# Mutations in a minibinder against a gamma-butyrobetaine hydroxylase-like domain

The starting design is a helical minibinder of 83 residues. It lies across loops and strands of its target, a gamma-butyrobetaine hydroxylase-like N-terminal domain-containing protein from Acidobacteriota.

Target sequence: MDSLTGRRGRDEIEPREISQENNSQMRITWADGRVCNYDAVALRRSCPCAQCVNEWTGQRTLKPEAISDEVEIQDVSVVGRYALNFRWSDGHETGIYSFQYLRDLCELN

Starting design: MPGPYSQAGFMKEFIKEVIEKNRSKYLESRFDYLINNEPSDEAIEEFLRILFKLAGIDPNNKKNFKIFKDMLRVAIEELKAAQ

The predicted pose of the binder on its target:
Amino acid sequence: MDSLTGRRGRDEIEPREISQENNSQMRITWADGRVCNYDAVALRRSCPCAQCVNEWTGQRTLKPEAISDEVEIQDVSVVGRYALNFRWSDGHETGIYSFQYLRDLCELN
Amino acid sequence: MPGPYSQAGFMKEFIKEVIEKNRSKYLESRFDYLINNEPSDEAIEEFLRILFKLAGIDPNNKKNFKIFKDMLRVAIEELKAAQ
């Protein structure tokens, strides 16, 4: 990806608005106008923390079937201008989802 | 960097961004110290508090502080191993 199609600048991936209609979904409107909708179950299965992803190999160790289809976002914390942290209904809370990661998740879907 | 979004990879980029945005030679030299020495727990926590202050992250949020401290320790270990 070059700078025209895969910008790496900090300003490109800055959220303008983060909102939830309910505990099963989250929406981000980015500074460049892109709107991304995130399903809680899919986000939980994508957790990037060391319990869910092997730090050495980069491979996901979390089995998707271990995560209930009914998992919900109970709390969203903004970490400066860089990331979100979630508290999940299953008690998990160790994930730091960078804004770049959240944007990439949206674009891959 | 191991995996698509490893904790250490994110932490390294986060530190770099904060140093660059704030043009902080002090924070840069403190990070160099952590990588090239055997830092005490107090030195690691002091670095993190300054990093948070510059990044606009509340250093008194105990949950975030613990998570980022663990990520910082892994990033330091990886950078030391790569030398």
């Amino acid at each position: 990806m070059d700078s025209l199609t895969g910008r790496r600048g900090r300003d490109e991936i800055e959220p303008r608005e983060i909102s939830q209609e309910n505990n099963s979904q989250m929406r981000i409107t980015w500074a460049d106008g892109r709107v991304c909708n995130y399903d809680a179950v899919a986000l939980r299965r994508s957790c990037p923390c060391a319990q869910c992803v092997n730090e050495w190999t980069g491979q996901r160790t979390l089995k998707p079937e271990a995560i209930s289809d009914e998992v919900e976002i109970q709390d969203v914390s903004v970490v400066g201008r860089y990331a979100l942290n979630f508290r999940w209904s299953d008690g998990h809370e160790t994930g730091i989802y960078s804004f770049q990661y959240l944007r990439d998740l949206c674009e891959l879907n | 960097m191991p995996g698509p979004y490893s904790q250490a990879g994110f932490m390294k980029e986060f530190i770099k961004e904060v140093i660059e945005k704030n043009r902080s030679k002090y924070l840069e030299s403190r990070f160099d110290y952590l990588i090239n020495n055997e830092p005490s727990d107090e030195a690691i926590e002091e670095f993190l508090r300054i990093l948070f202050k510059l990044a606009g992250i509340d250093p008194n949020n105990k949950k975030n502080f613990k998570i980022f401290k663990d990520m910082l320790r892994v990033a330091i270990e990886e950078l030391k191993a790569a030398q």

Near the binder's N-terminus, Tyr5 meets target Tyr101 and Asp104. In helix 1, Gln7 sits against target Cys49 and Glu55, Phe10 against target Ile96 and Ser98, and Phe14 against target Tyr82. Helix 4 brings Lys63 to target Asn85 and Glu93, and gathers Ile67, Phe68 and Met71 around target Ile96.

Every structure and effect described here comes from computational prediction, not from measurement. Each mutant is compared with the template, the best design up to that point, which at first is the starting design. All mutations are in the binder.

## Lys63Tyr

What happens when Lys63, in helix 4, becomes tyrosine?

Result: Predicted affinity is lower, and the template stays. The lysine makes a hydrogen bond to target Asn85 and a salt bridge to target Glu93, whereas the mutant cannot be placed reliably on the target. A rigid ring may fit this polar patch poorly, though bulk and lost charge cannot be told apart here.

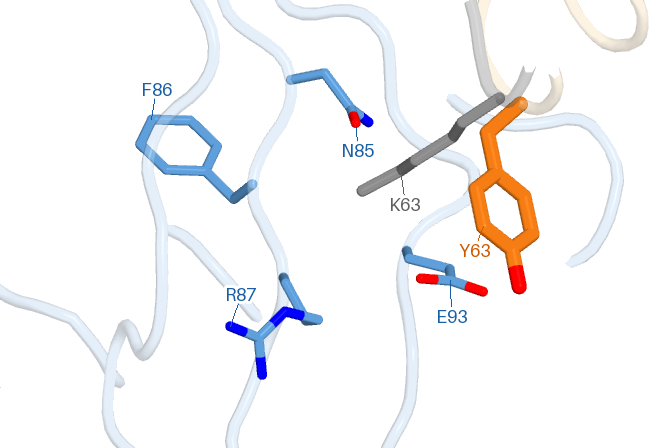
Lys63Tyr, with the old side chain in gray, the new one in orange, and target Asn85, Phe86, Arg87 and Glu93 in blue. Only one of the repeated predictions is pictured each time, with dashes for its possible hydrogen bonds; the discussion ignores those that don't recur across predictions.

## Gly56Thr and Phe68Leu

How does the binder fare with threonine at loop position 56 and leucine at position 68 in helix 4?

Result: The pair lowers predicted affinity and is dropped. Gly56 only grazes target Gly80, while Phe68 rests against target Val79 and Ile96. The mutant has no dependable modelled position. Leucine may underfill the hydrophobic contact, or threonine may strain the loop, but neither can be singled out.

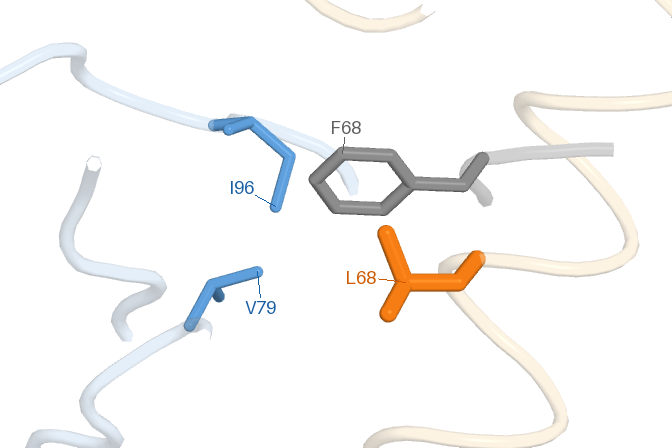
Phe68Leu with target Val79 and Ile96.

## Pro2Ile

Does isoleucine in place of Pro2, in the N-terminal loop, make a difference?

Result: Predicted affinity is about the same, so proline stays. Either residue just brushes target Gly58, which suggests a peripheral position. Binder Gln7 picks up a contact with target Ile96, without evident benefit.

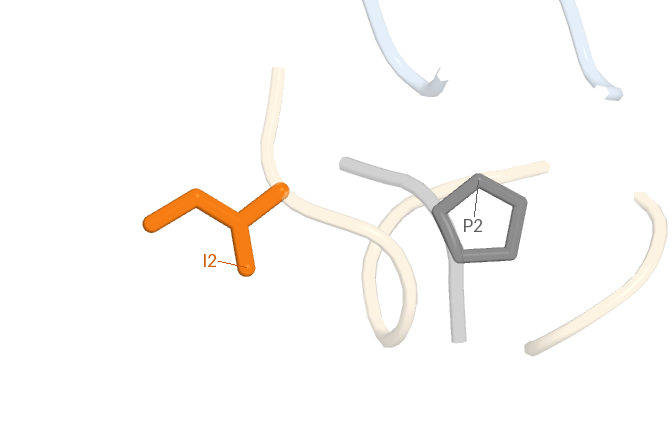
Pro2Ile, with the old binder laid onto the new pose and no target residue near enough to draw.

## Ala55Gln

What does glutamine do in place of Ala55, in helix 3?

Result: This mutant has lower predicted affinity and is set aside. Alanine's methyl group lies against target Tyr82, and with glutamine the binder's placement becomes uncertain. The space beside that ring is probably too tight for a longer, polar side chain.

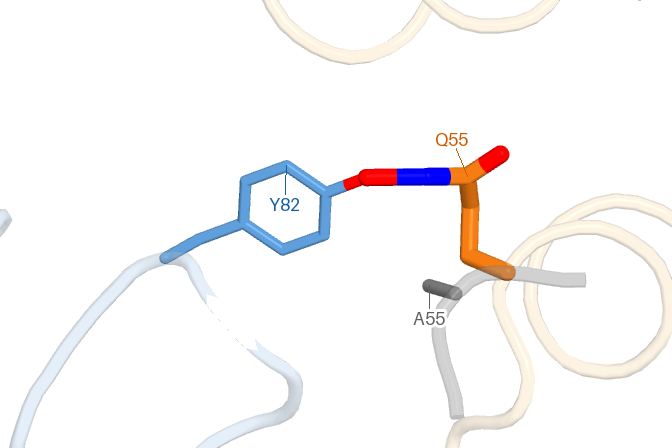
Ala55Gln beside target Tyr82.

## Asn64His

What follows from changing Asn64, in helix 4, to histidine?

Result: Predicted affinity is much higher, and this mutant becomes the template. Asparagine hardly reaches target Val79. Histidine settles against target Val79 and Asn85 and forms a hydrogen bond to target Ser77. Its ring seems to suit these strands by offering both a flat surface and polar nitrogens.

Elsewhere, binder Ser6 gains a hydrogen bond to target Glu55, and binder Gln7 meets target Ile96 and bonds to its backbone. Binder Glu17 and Ile57 ease away from target Tyr82 and Gly80, respectively.

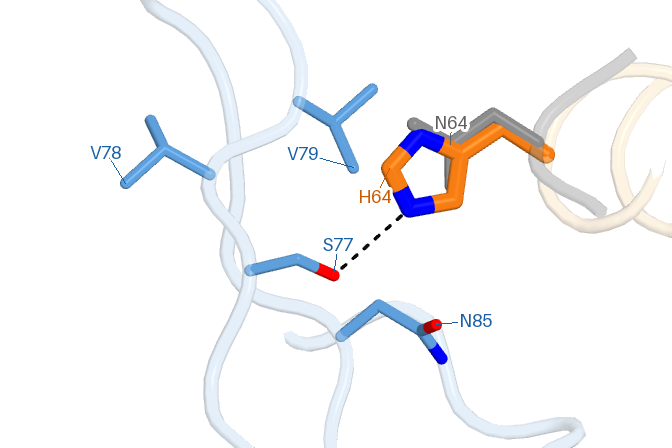
Asn64His with target Ser77, Val78, Val79 and Asn85.

## Ser6Asp

How does aspartate compare with Ser6, in the loop before helix 1?

Result: It gives lower predicted affinity, so serine remains. The hydrogen bond from serine to target Glu55 disappears, and two negative carboxylates now sit close together. Repulsion and the lost bond are the likely causes.

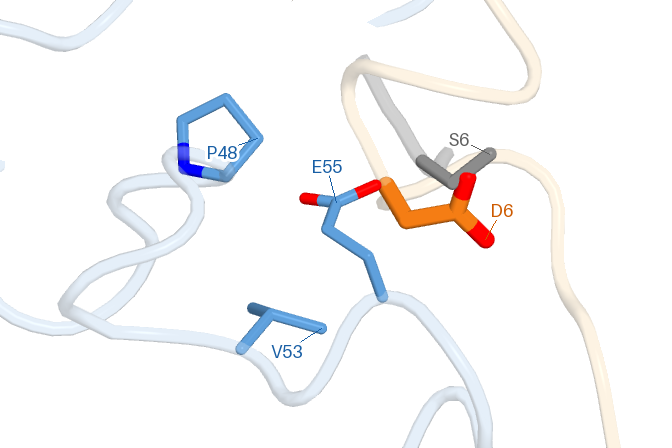
Ser6Asp with target Pro48, Val53 and Glu55.

## Gly56Ala

What if loop residue Gly56 becomes alanine?

Result: Predicted affinity hardly moves, and the template keeps glycine. Both residues make only glancing contact with target Gly80, and binder Phe10 loses its contact with target Ile96 at no apparent cost. The loop seems to have room for a methyl group.

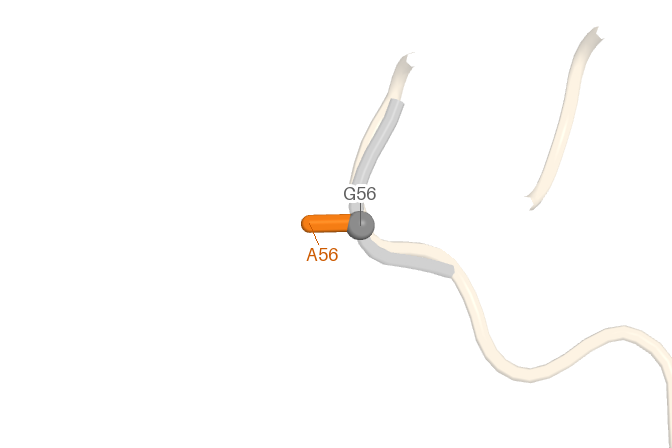
Gly56Ala, with no target residue close enough to be shown.

## Lys63Asn and Glu78Arg

What is the effect of two helix 4 mutations, asparagine at position 63 and arginine at position 78?

Result: Together they leave predicted affinity about level, and neither is kept. Asn63 preserves the hydrogen bond to target Asn85 but gives up the salt bridge to target Glu93. Arg78 replaces a like-charge pairing with target Glu55 by a salt bridge and a backbone hydrogen bond, while still touching target Trp56. A loss at one site may offset a gain at the other, or both effects may be small.

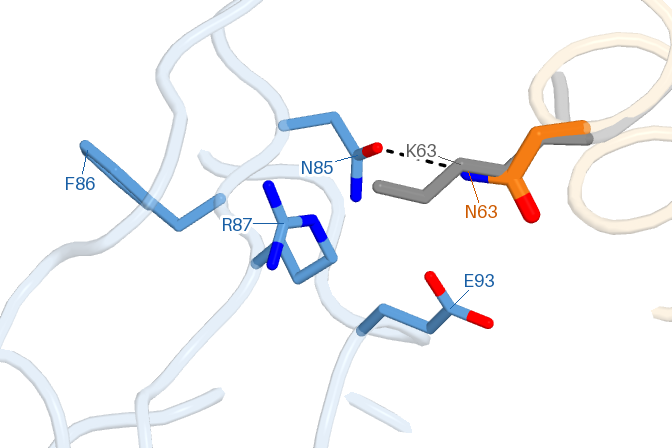
Lys63Asn with target Asn85, Phe86, Arg87 and Glu93.

## Glu77Tyr

How does tyrosine perform in place of Glu77, in helix 4?

Result: Predicted affinity comes out lower, leaving the template as it is. Glutamate skims target Trp56, and tyrosine lies more fully against it. The contacts do not explain the decline, which shows that an added aromatic contact need not help.

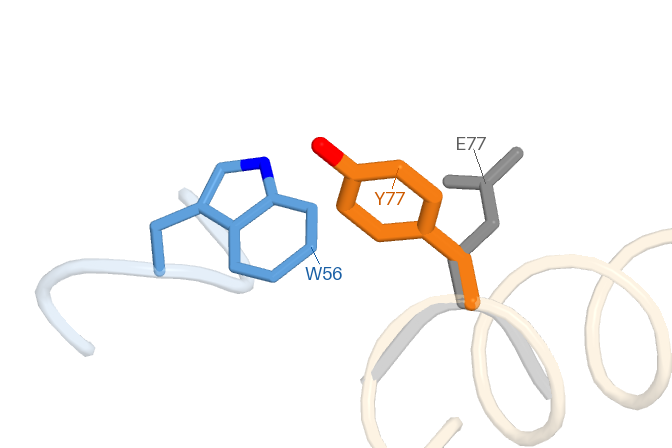
Glu77Tyr beside target Trp56.

## Glu78Gln

What happens when Glu78, in helix 4, becomes its neutral counterpart, glutamine?

Result: Predicted affinity is far higher, and Gln78 joins His64 in the template. Glutamate holds a negative charge near target Glu55. Glutamine keeps the contact with target Trp56 and donates a hydrogen bond to the backbone of target Glu55. Since the side chains are almost the same size, the gain plausibly comes from trading repulsion for that bond. Binder Gln7 also gains a contact with target Gly95 and a hydrogen bond to the backbone of target Thr94.

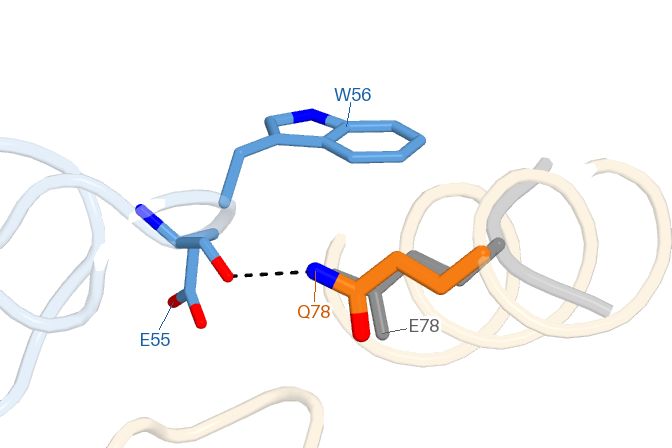
Glu78Gln with target Glu55 and Trp56.

## Phe68Ile

How does isoleucine compare with Phe68, in helix 4?

Result: Predicted affinity is lower, so phenylalanine stays. Its ring spans target Val79 and Ile96, while isoleucine scarcely reaches the first and loses the second. Binder Gln7 also loses its bond to the target Thr94 backbone, and binder Phe10 its contact with target Ile96. This hydrophobic patch appears to need the ring's reach, in keeping with the earlier pair containing Phe68Leu.

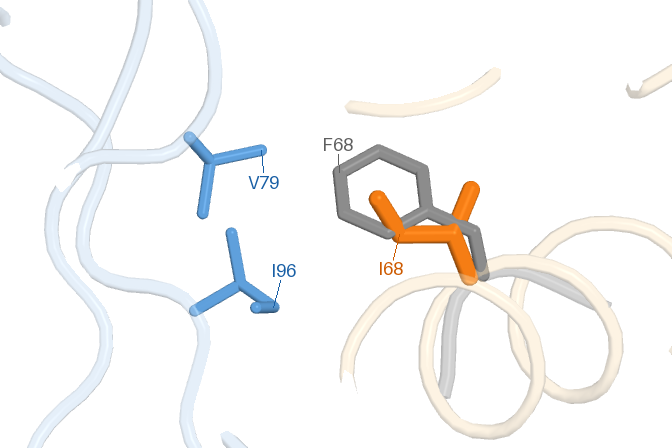
Phe68Ile with target Val79 and Ile96.

## Ser6Thr and Phe14Leu

What comes of threonine at loop position 6 together with leucine at position 14 in helix 1?

Result: The pair gives higher predicted affinity, and both mutations enter the template. Thr6 rests against target Glu55, where serine made a hydrogen bond, and Leu14 takes over phenylalanine's contact with target Tyr82. Binder Tyr5 leaves target Asp104, meets target Pro48 and forms hydrogen bonds to the backbone of target Ile96 and Ser98. That rearrangement may explain the gain, but neither mutation can take the credit alone.

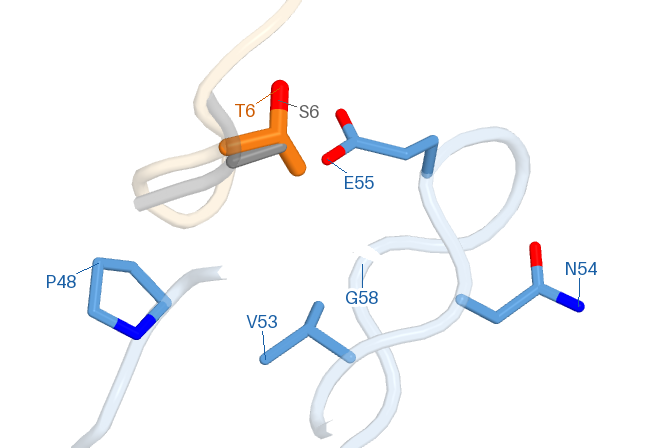
Ser6Thr with target Pro48, Val53, Asn54, Glu55 and Gly58.

## Val74Ile

Does it matter if Val74, in helix 4, grows to isoleucine?

Result: Predicted affinity is essentially unchanged, and valine is retained. Both side chains lean on target Glu55, and the extra carbon finds no new partner.

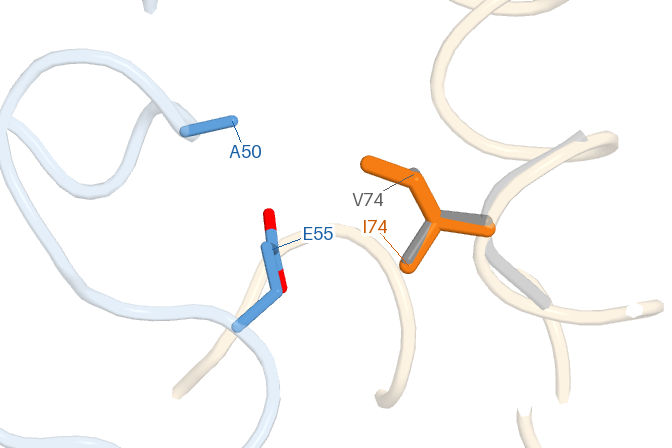
Val74Ile with target Ala50 and Glu55.

## Arg73Lys

What does lysine do in place of Arg73, in helix 4?

Result: The mutant roughly matches the template in predicted affinity and is not adopted. Neither residue has a lasting contact with the target, and the positive charge is conserved, so the interface probably feels little of the swap.

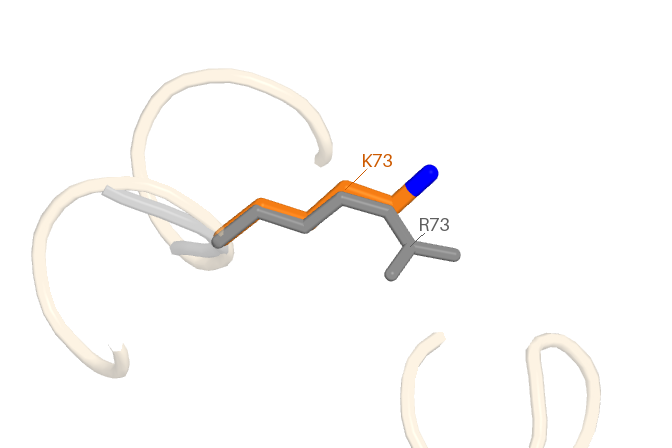
Arg73Lys, with no target residue near enough to appear.

## Leu14Lys and Lys63Thr

How does the binder respond to lysine at position 14 in helix 1 and threonine at position 63 in helix 4?

Result: Predicted affinity holds about steady, and the template is unchanged. Like leucine, Lys14 lies against target Tyr82, presumably through its hydrocarbon stem. The short Thr63 loses the hydrogen bond to target Asn85 and the salt bridge to target Glu93, and binder His64 loses its own bond to target Asn85. Unless Lys14 compensates, these bonds are dispensable, which would point to bulk as the trouble with Lys63Tyr.

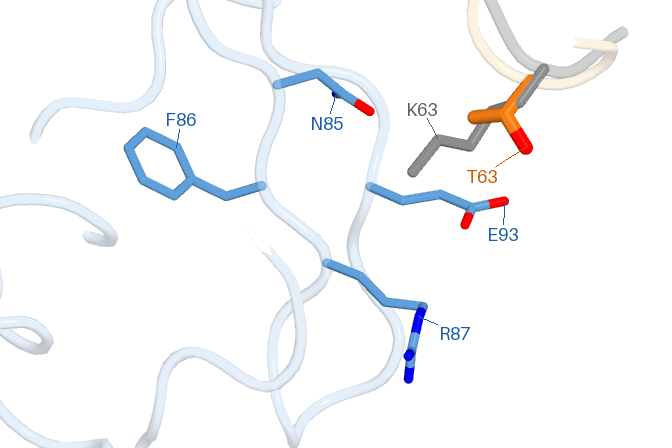
Lys63Thr with target Asn85, Phe86, Arg87 and Glu93.

## Phe10Trp

What if Phe10, in helix 1, becomes tryptophan?

Result: There is no clear change in predicted affinity, and phenylalanine remains. Tryptophan keeps the contacts with target Tyr82, Ile96 and Ser98 and extends to target Ala83. The site seems to accept a larger ring without rewarding it.

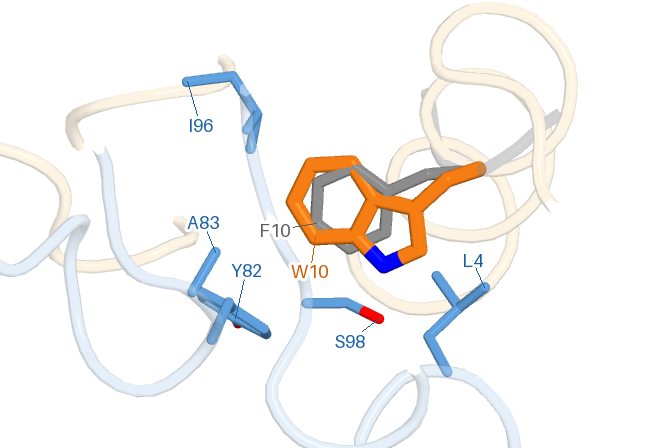
Phe10Trp with target Leu4, Tyr82, Ala83, Ile96 and Ser98.

## Glu17Gln and His64Trp

What is the outcome of glutamine at position 17 in helix 1 with tryptophan at position 64 in helix 4?

Result: Predicted affinity is similar, so neither is carried forward. Position 17 stays at the fringe, faintly touching target Tyr82. Trp64 covers target Ser77, Val78, Val79 and Asn85, keeping the hydrogen bond to the asparagine but losing the one to the serine. Binder Phe10 gains target Ala83 as a contact, and binder Ile57 loses target Tyr82. Broader coverage may balance the lost bond, though this pair does not isolate it.

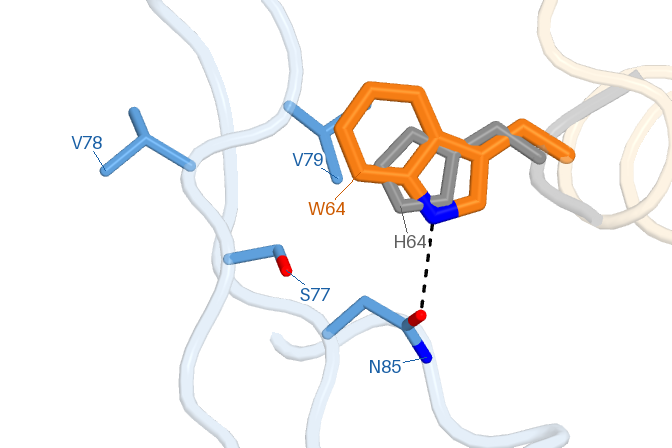
His64Trp with target Ser77, Val78, Val79 and Asn85.

## The final design

The best design carries Ser6Thr, Phe14Leu, Asn64His and Glu78Gln. Its predicted affinity is much higher than that of the starting design, and its interface is modelled with confidence.

Final sequence: MPGPYTQAGFMKELIKEVIEKNRSKYLESRFDYLINNEPSDEAIEEFLRILFKLAGIDPNNKKHFKIFKDMLRVAIEQLKAAQ

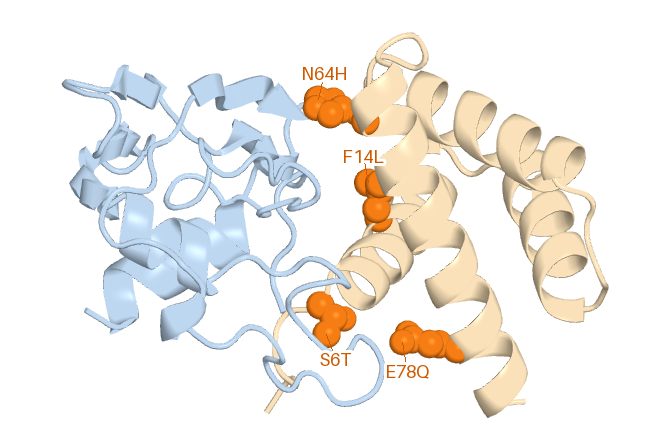
The final complex, with the target in pale blue, the binder in pale orange and the side chains that differ from the start as orange spheres.

## What this target wants from a binder

The predictions favor a hydrophobic center over target Val79, Tyr82 and Ile96, supplied by binder Phe10, Leu14, Ala55, Ile57, Ile67, Phe68 and Met71. Among the residues tried, position 68 does best with phenylalanine and position 55 with the small alanine. Position 10 accepts phenylalanine or tryptophan, and position 14 appears more permissive.

Around that center, they favor polar groups matched to their neighbors. The largest gains come from histidine at binder position 64, which covers the target strands and bonds to Ser77 and Asn85 there, and from neutral glutamine at position 78, which bonds to the target Glu55 backbone. Binder Tyr5 and Gln7 add hydrogen bonds to the target backbone, and Thr6 is favored in combination with Leu14.

The predictions argue against negative charge at binder positions 6 and 78, both near target Glu55. They also disfavor a smaller aliphatic residue at 68, glutamine at 55, and tyrosine at 63 or 77.